# Antibody Fv designs against a Bacteroidota phage protein

Target, a phage protein from Bacteroidota: MNIKLCYLYRDGANYKRYGKVVFENTSLLPLHKIGTAIIASLIEGEWFYAKKWNLPDLHFDKWDNEIDHDYHEYSGIEETEEQPTQGDISDFLKQISNEH

Starting Fv, numbered sequentially along each chain: VH: QVQLVQSGAEVKKPGSSVKVSCKASGGTLENSLISWVRQAPGQGLEWMGWIIPDLGFTNYAQKFQGRVIITADESSNTAYMELNSLKSEDTAVYYCAKHPIRPKAYKKSSSMFGNVIWGQGTMVTVSS VL: DIVLTQTPLSLPVSLGDQASISCRSSQSFLPNYPPPHVHWYLQKPGQSPKLLIYKTSNRASGVPDRFSGSGSGTDFTLKISRVEAEDLGVYFCSQSGPNGRETFGAGTKLELK

Predicted complex (target, then binder):
């Protein structure tokens, strides 16, 4: 089963844009270990920079300096049969744990 | 109640290494982030790095990169911090801290900061 | 790197006084985003730090309600409504950055006059 990661962008006016990506899980990591590793790598257990995680940017088309910012929010993961849009989850987890 | 029990005080010479242990008692290191923080005498707290014991991933402060090695042994419920090439300025109390991560593999996290547990500290003295 | 500046560094009090400790965060330049949270610890002499307040205003389990936290932007405050002898020690604020990196303030020593 592949791993679907769901996330969102919320601007300062509370408008939201949702996204998802799909990873392979060739090492067959348990879902709870994947979730633990992602949460450990978040800012305050909630936020991340999509560019640093190499995830698609969900900002709205027109940047507005009064309400926009660089943070995205993690929503969750689930197992899926959808086709991968990214690489393998284990490489992703290693990358995000080493960021900075 | 979960407790973190650290190894005893050590006296080391410059250029040597120290390895401090941190054992979870009454609980587990799984589903947590284990951080290491030191405090030089009369000074504040300085973050050194962390480990996610579940997968063995680590992150080190730039100041300690190349000198610190943080590991965990799930079978013994123990985390370790090894600091190499010791200098006199490494004299400090070394703490481990456990940040529980409640399983929300498919949902965003609950706060992992509300239940942090600290070990009792390990004094490491580096002198000639 | 985030820098946390605590004031005052030393706070002499009498038992029963109110006490107020400030923590100012250096902030990334991200406009309009809520500032990061801070956490507050008390370290009594010879002991490890103990969590008092997490995510700005939430009391940790077992922490008396005389402790309260508040703040927004770059400015955060810990208040003690009536200082007791067991409250003496050094208070640290902390802030988590990306990837769980933690920054600590220099500390505020709460001590008897």
């Amino acid at each position: 089963m592949n791993i679907k990661l769901c996330y969102l962008y919320r601007d300062g006016a509370n408008y939201k844009r949702y996204g998802k990506v799909v990873f392979e899980n060739t090492s067959l990591l348990p879902l709870h270990k994947i979730g633990t590793a992602i949460i450990a790598s978040l800012i305050e257990g909630e936020w991340f920079y999509a560019k640093k995680w190499n995830l698609p940017d969900l900002h709205f088309d027109k940047w507005d300096n009064e309400i926009d910012h660089d943070y995205h929010e993690y929503s969750g993961i689930e197992e899926t049969e959808e086709q991968p849009t990214q690489g393998d989850i284990s490489d992703f987890l290693k990358q995000i744990s080493n960021e900075h | 109640q979960v407790q973190l029990v650290q190894s005893g005080a050590e006296v080391k010479k410059p250029g040597s290494s120290v390895k401090v242990s941190c054992k979870a008692s009454g609980g587990t290191l799984e589903n947590s982030l284990i951080s290491w923080v030191r405090q030089a005498p009369g000074q504040g707290l300085e973050w050194m790095g962390w480990i996610i014991p579940d997968l063995g991933f680590t992150n080190y402060a730039q100041k300690f990169q190349g000198r610190v090695i943080i590991t965990a042994d799930e079978s013994s419920n123990t985390a370790y911090m090894e600091l190499n090439s010791l200098k006199s300025e490494d004299t400090a109390v070394y703490y481990c801290a456990k940040h529980p991560i409640r399983p929300k593999a498919y949902k965003k996290s609950s706060s992992m900061f509300g239940n942090v547990i600290w070990g009792q500290g390990t004094m490491v003295t580096v002198s000639s | 790197d985030i820098v946390l500046t605590q004031t005052p560094l030393s706070l002499p009090v009498s038992l029963g006084d109110q006490a107020s400790i400030s923590c100012r965060s250096s902030q990334s330049f991200l406009p309009n985003y809520p500032p990061p949270h801070v956490h507050w610890y008390l370290q009594k002499p010879g002991q490890s730090p103990k969590l008092l307040i997490y995510k700005t205003s939430n009391r940790a389990s077992g922490v008396p309600d005389r402790f309260s936290g508040s703040g927004s932007g770059t400015d955060f405050t810990l208040k003690i409504s009536r200082v007791e002898a067991e409250d003496l020690g050094v208070y640290f604020c902390s802030q988590s950055g990306p990837n769980g990196r933690e920054t600590f303030g220099a500390g505020t020593k709460l001590e008897l006059k």

All structures and binding changes here were predicted by a computational model, and none was measured.

## The target's Ala40–Trp47 stretch and the loops around it

The first mutant combined VH Leu33Ile/Ser109Gly with VL Gly100Ser, and the predicted direction of binding was upward. VL Gly100 had only grazed target Ala40 and Leu42, whereas serine hydrogen-bonded to the Ala40 backbone through both its main chain and its hydroxyl. VH Ile33 still packed against Ala40, Gly109 gave up the contact with target Ile39, and VH Tyr106 gained a backbone bond to target Ile77. The new bonds plausibly helped, though no change was tested alone. This mutant became the reference.

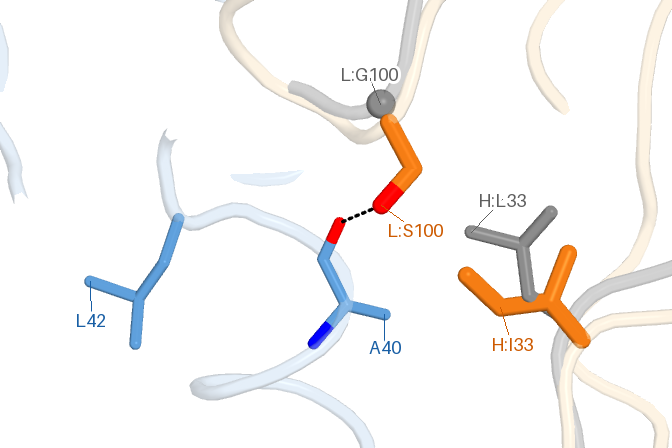
VL Gly100Ser and VH Leu33Ile near target Ala40 and Leu42, with old side chains gray, new ones orange and target residues blue. Here and below, any dashes link polar atoms that lie close in one sampled model; the description keeps to bonds found in a majority of the models.

VH Ile33Val with VL Asn32Leu/His39Phe was flagged as probably far looser than the reference. VL Asn32 had hydrogen-bonded to the backbone of target Glu66, and VL His39 to target Glu44; neither hydrophobic side chain could do so. The Fv adopted a different pose, with VH Val33 against target Tyr18 and VL Phe39 against target Asn14.

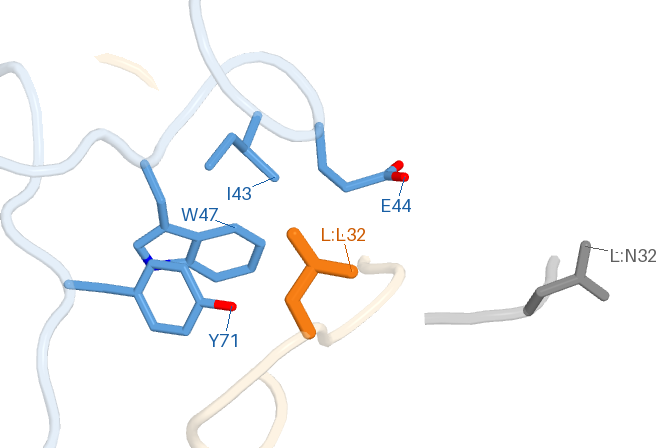
VL Asn32Leu with target Ile43, Glu44, Trp47 and Tyr71, the old binder laid onto the new pose.

All told, VL Phe29Val/Leu30Asn/Asn99Gly was predicted to bind much more weakly. It could not be placed reliably, so its contacts were unknown. In the reference, VL Phe29 and Leu30 covered target Tyr71, and VL Asn99 made a backbone bond with target Ser41. Less hydrophobic cover and a more flexible CDR-L3 could each have hurt.

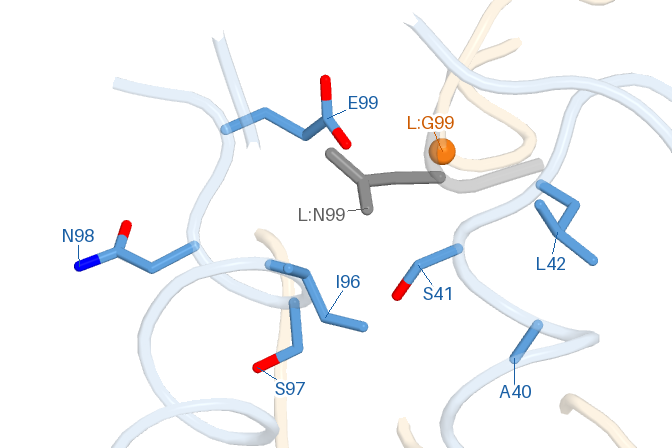
VL Asn99Gly beside target Ala40–Leu42 and Ile96–Glu99.

Following VH Glu30Leu/Asn31Gln and VL His37Met, the modelled complex was less stable. VH Leu30 found no steady partner, and the longer Gln31 lost Asn31's hydrogen bond to target Thr36. VL Met37 kept the packing on target Trp47 and reached Glu44. Despite some new contacts elsewhere, the VH Tyr106 and VL His39 bonds disappeared, suggesting a poor trade.

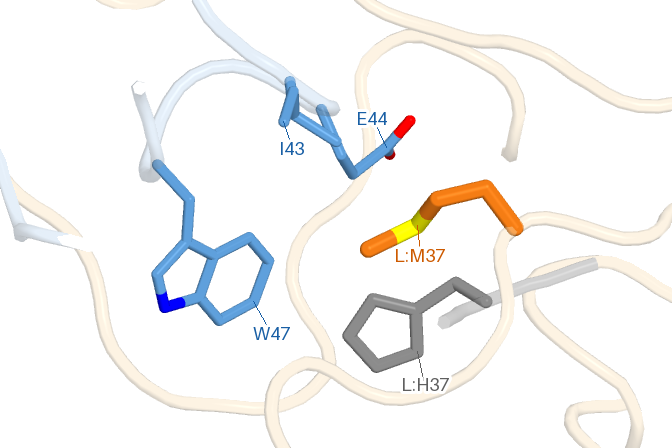
VL His37Met near target Ile43, Glu44 and Trp47.

VH Ser32Leu with VL Pro98Ile greatly weakened the predicted interaction, leaving no dependable pose. VH Ser32 had only skimmed target Thr36, while VL Pro98 had rested on target Ile43 and His100. Proline restricts the backbone and may have held CDR-L3 in shape, but the bulkier VH Leu32 could also have been responsible.

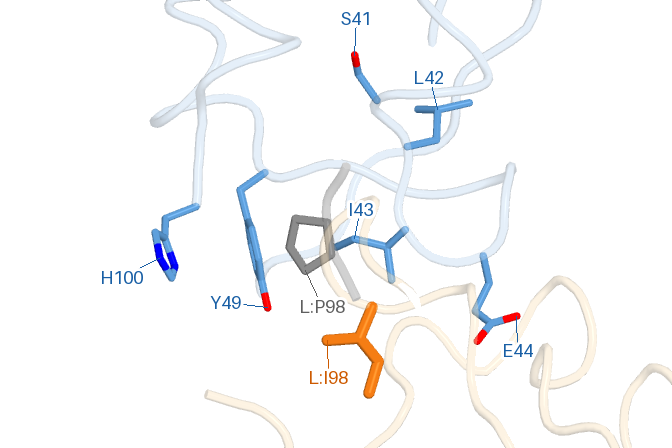
VL Pro98Ile on the earlier design's pose, with target Ser41–Glu44, Tyr49 and His100.

## The VH contacts with the target's helices and Glu44

With VH Asp54Tyr/Phe57Leu and VL Phe29Met, the binder was predicted to hold the target far less firmly. The model settled on no clear pose. VH Asp54 had lain against target Lys33, VH Phe57 against target Leu93, Lys94 and Ser97, and VL Phe29 against target Tyr71. Losing an acid beside a lysine was one possible cause among several.

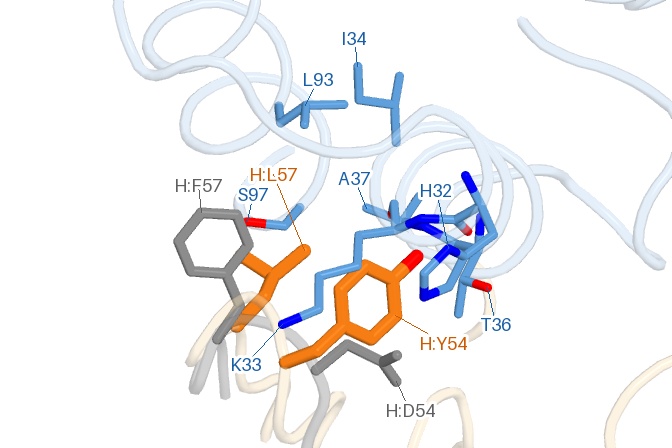
VH Phe57Leu and Asp54Tyr on the earlier design's pose, with target His32–Ala37, Leu93 and Ser97.

For VH Asn59His/Phe113Asn, computed binding went sharply downward, again without a trustworthy pose. VH Asn59 had hydrogen-bonded to the backbone of target Ser97, a geometry that histidine might not reproduce. Asparagine at VH 113 removed a ring that had packed against target Glu44.

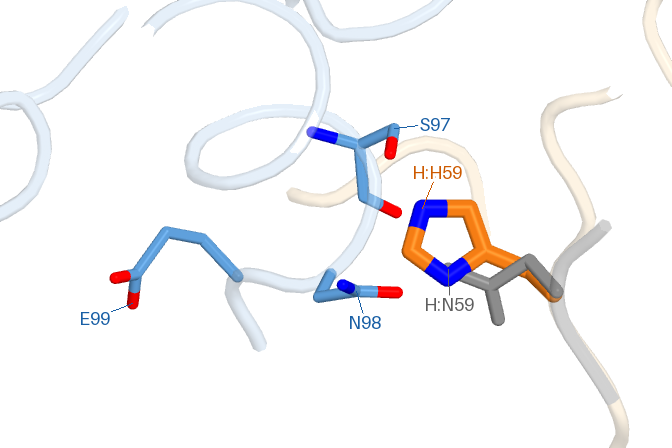
VH Asn59His on the earlier design's pose, beside target Ser97, Asn98 and Glu99.

VH Ile33Leu/Met112Phe/Phe113Tyr came out as probably looser than the reference. The restored VH Leu33 only brushed target Ala40, Phe112 lost methionine's light touch on target Ile39 and Gly45, and Tyr113 packed on Glu44 as before. Leucine had packed on Ala40 in the starting design, so its poorer fit here may have depended on its surroundings.

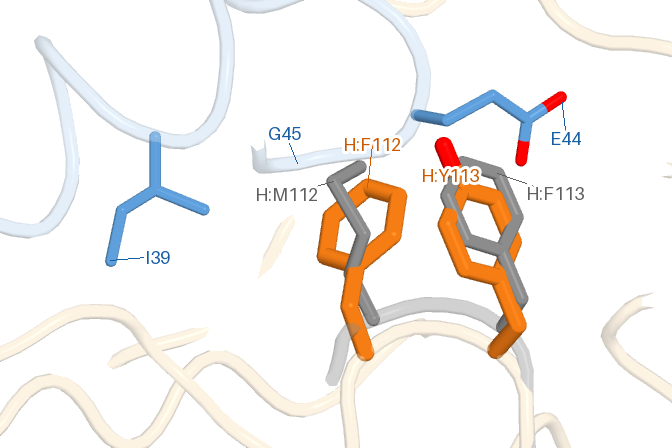
VH Phe113Tyr and Met112Phe near target Ile39, Glu44 and Gly45.

## CDR-L1 at the aromatic patch

The VL Leu30Phe/Pro34Leu/Arg101Tyr mutant was expected to bind more weakly. VL Phe30 kept target Tyr71 but lost His69, which VL Pro31 picked up. VL Leu34 packed on target Trp47 and Tyr71 as proline had, and VL Tyr101 lost a marginal contact with target His100. These small shifts did not explain the result.

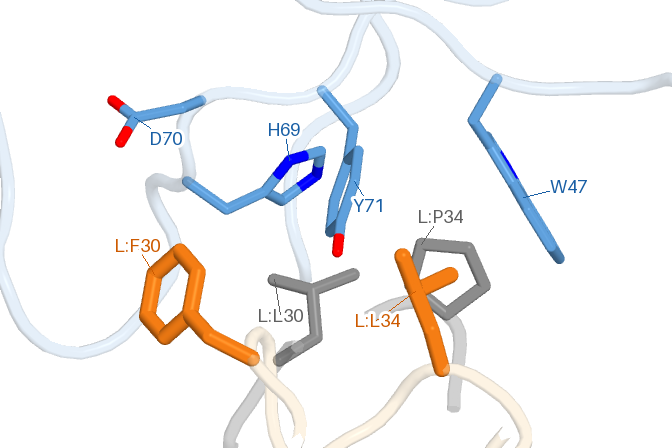
VL Leu30Phe and Pro34Leu against target Trp47, His69, Asp70 and Tyr71.

## The CDR-H3 tip and its partners across the interface

After VH Leu55Tyr/Tyr106Gln and VL Asn32Tyr, the predicted complex was much less stable, and its pose was uncertain. VH Leu55 had packed on target Lys33. VH Tyr106 had packed on target Leu31 and His32 while bonding to the Ile77 backbone, and glutamine offered less hydrophobic surface. VL Asn32, with its bond to target Glu66, was again replaced.

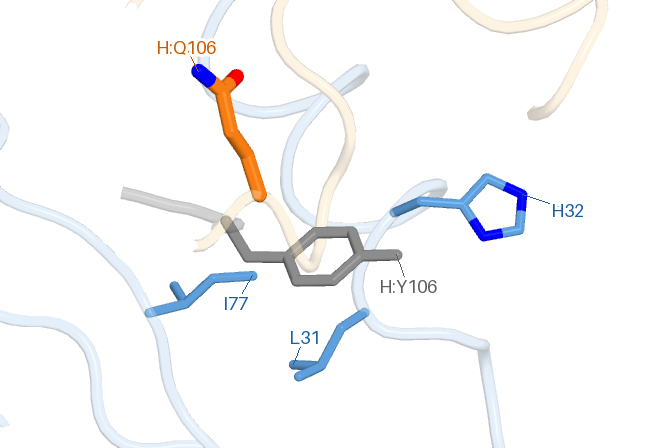
VH Tyr106Gln on the earlier design's pose, with target Leu31, His32 and Ile77.

VH Thr58Ser/Tyr106Val with VL Asn99Leu markedly weakened the modelled interaction. Neither new VH residue kept a steady contact, so Tyr106's packing and backbone bond were gone. VL Leu99 packed on target Ser41, Ser97, Glu99 and His100 but lost the backbone bond to Ser41, and VL His39 let go of Glu44. The added packing apparently did not cover these losses.

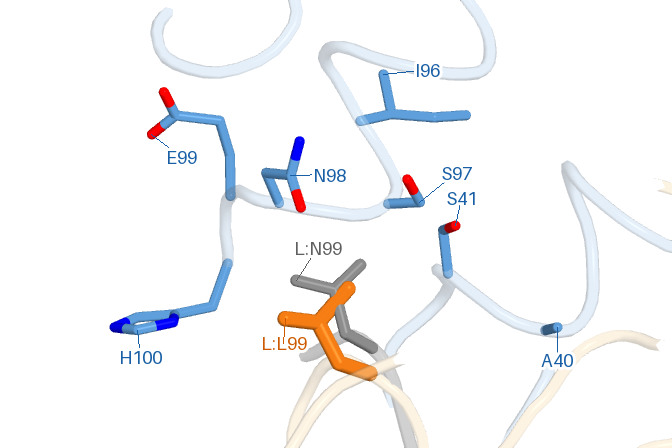
VL Asn99Leu among target Ala40, Ser41 and Ile96–His100.

With VH Ile52Val/Tyr106Ile, the binder was predicted to hold the target more firmly. Both new residues made lighter contacts: Val52 no longer packed on target Ala37 and Ala40, and Ile106 only skirted target Ser75–Ile77. However, VH Trp50 reached Ala40, VH Phe57 reached Ala37, and VH Glu74 formed a salt bridge with target Lys33. Smaller side chains may have let VH settle differently, though VL lost contacts with target His69 and Glu44 and the gain was not fully explained. This mutant became the reference.

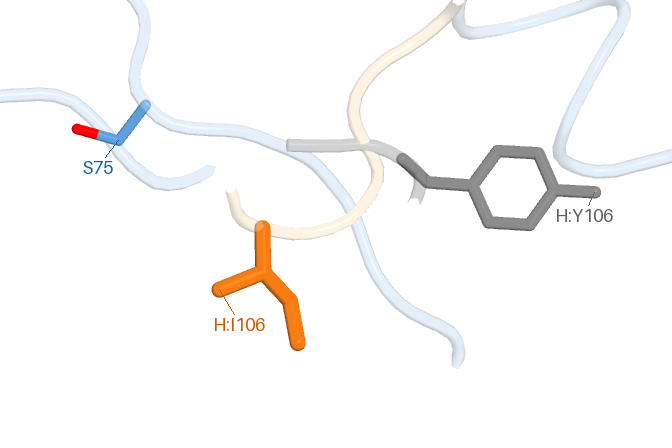
VH Tyr106Ile near target Ser75, the old binder laid onto the new pose.

For VH Phe57Leu/Lys104Glu/Lys108Ser, predicted binding moved strongly upward. VH Lys108 had formed a salt bridge with target Glu73 but also sat close to the like charge of target Arg10. Serine removed both interactions and lay lightly along target Tyr74–Gly76, while VH Glu104 made no steady contact. VH Leu57 kept target Leu93 and Lys94, leaving Ala37 to VH Val52 and Ser97 to VH Trp50. Relief of charge repulsion was a plausible, unisolated cause. Phe57Leu had also appeared in a much weaker mutant, so its effect could not be read from either combination. All three changes entered the reference.

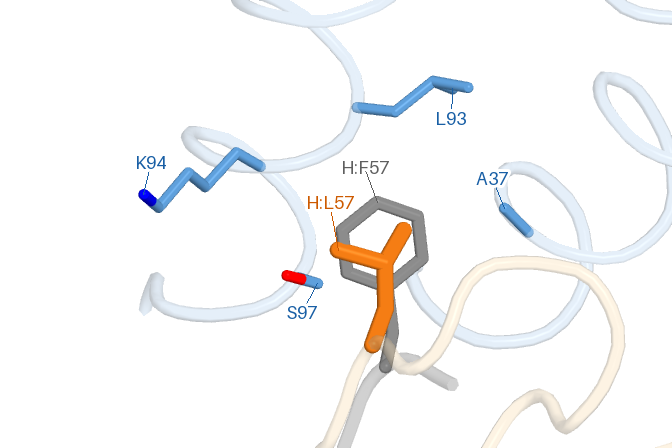
VH Phe57Leu with target Ala37, Leu93, Lys94 and Ser97.

VH Ile106Arg with VL Gly97Gln/Ser100Met was probably far looser than the reference. By then VH Ile106 packed on target His32, Gly35 and Ile77 and bonded through its backbone to Tyr74 and Ile77; arginine merely grazed Ser75 and Gly76. VL Gln97 gained packing on target Ile43, but Met100 lost serine's bonds to the Ala40 and Leu42 backbone. Losing both anchors likely outweighed the new contacts.

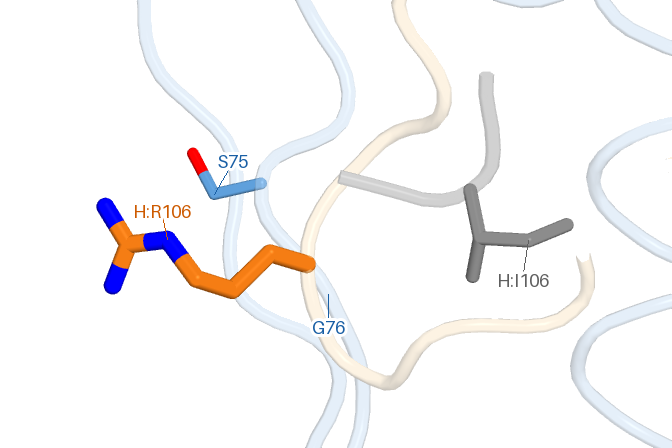
VH Ile106Arg near target Ser75 and Gly76, the old binder laid onto the new pose.

## What the target wants from a binder

The best design carried VH Leu33Ile/Ile52Val/Phe57Leu/Lys104Glu/Tyr106Ile/Lys108Ser/Ser109Gly and VL Gly100Ser. It had a confidently modelled interface and was predicted to bind far better than the start.

Best design: VH: QVQLVQSGAEVKKPGSSVKVSCKASGGTLENSIISWVRQAPGQGLEWMGWIVPDLGLTNYAQKFQGRVIITADESSNTAYMELNSLKSEDTAVYYCAKHPIRPEAIKSGSSMFGNVIWGQGTMVTVSS VL: DIVLTQTPLSLPVSLGDQASISCRSSQSFLPNYPPPHVHWYLQKPGQSPKLLIYKTSNRASGVPDRFSGSGSGTDFTLKISRVEAEDLGVYFCSQSGPNSRETFGAGTKLELK

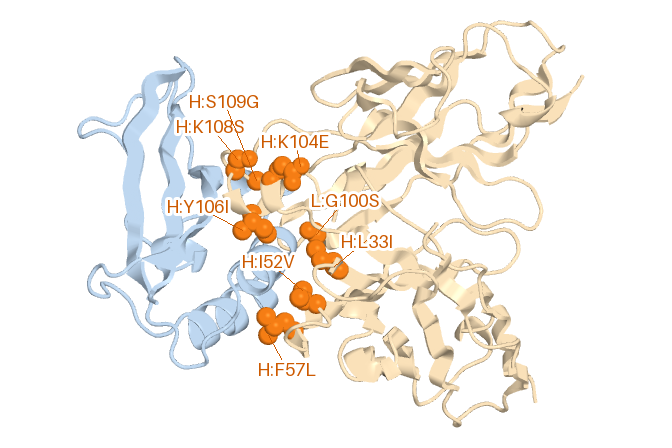
The whole final complex, target pale blue and binder pale orange, with side chains that differ from the start as orange spheres.

The predictions favored small polar residues against the target's exposed backbone: VL Asn99 and Ser100 at Ala40–Leu42, and VH Asn59 at Ser97. Target Glu44 took hydrogen bonds from VL His39, VL Ser96 and VH Ser111, with VH Phe113 alongside. Opposite charges paired VH Asp54 with target Lys33 and VL Lys55 with target Glu46.

Moderate aliphatic side chains suited the helices: VH Ile33 at Ala40, Val52 at Ala37, Leu57 at Leu93 and Lys94, and Ile106 between His32 and Ile77. VL Pro34 and Pro35 covered target Trp47 and Tyr71, and VL Pro98 covered Ile43.

The predictions argued against replacing the polar anchors, including VL Asn32, with hydrophobic residues, against removing VL Pro34 or Pro98, and against lysines at VH 104 and 108 or arginine at VH 106. Every mutant combined several changes, so each single-position preference remained an inference.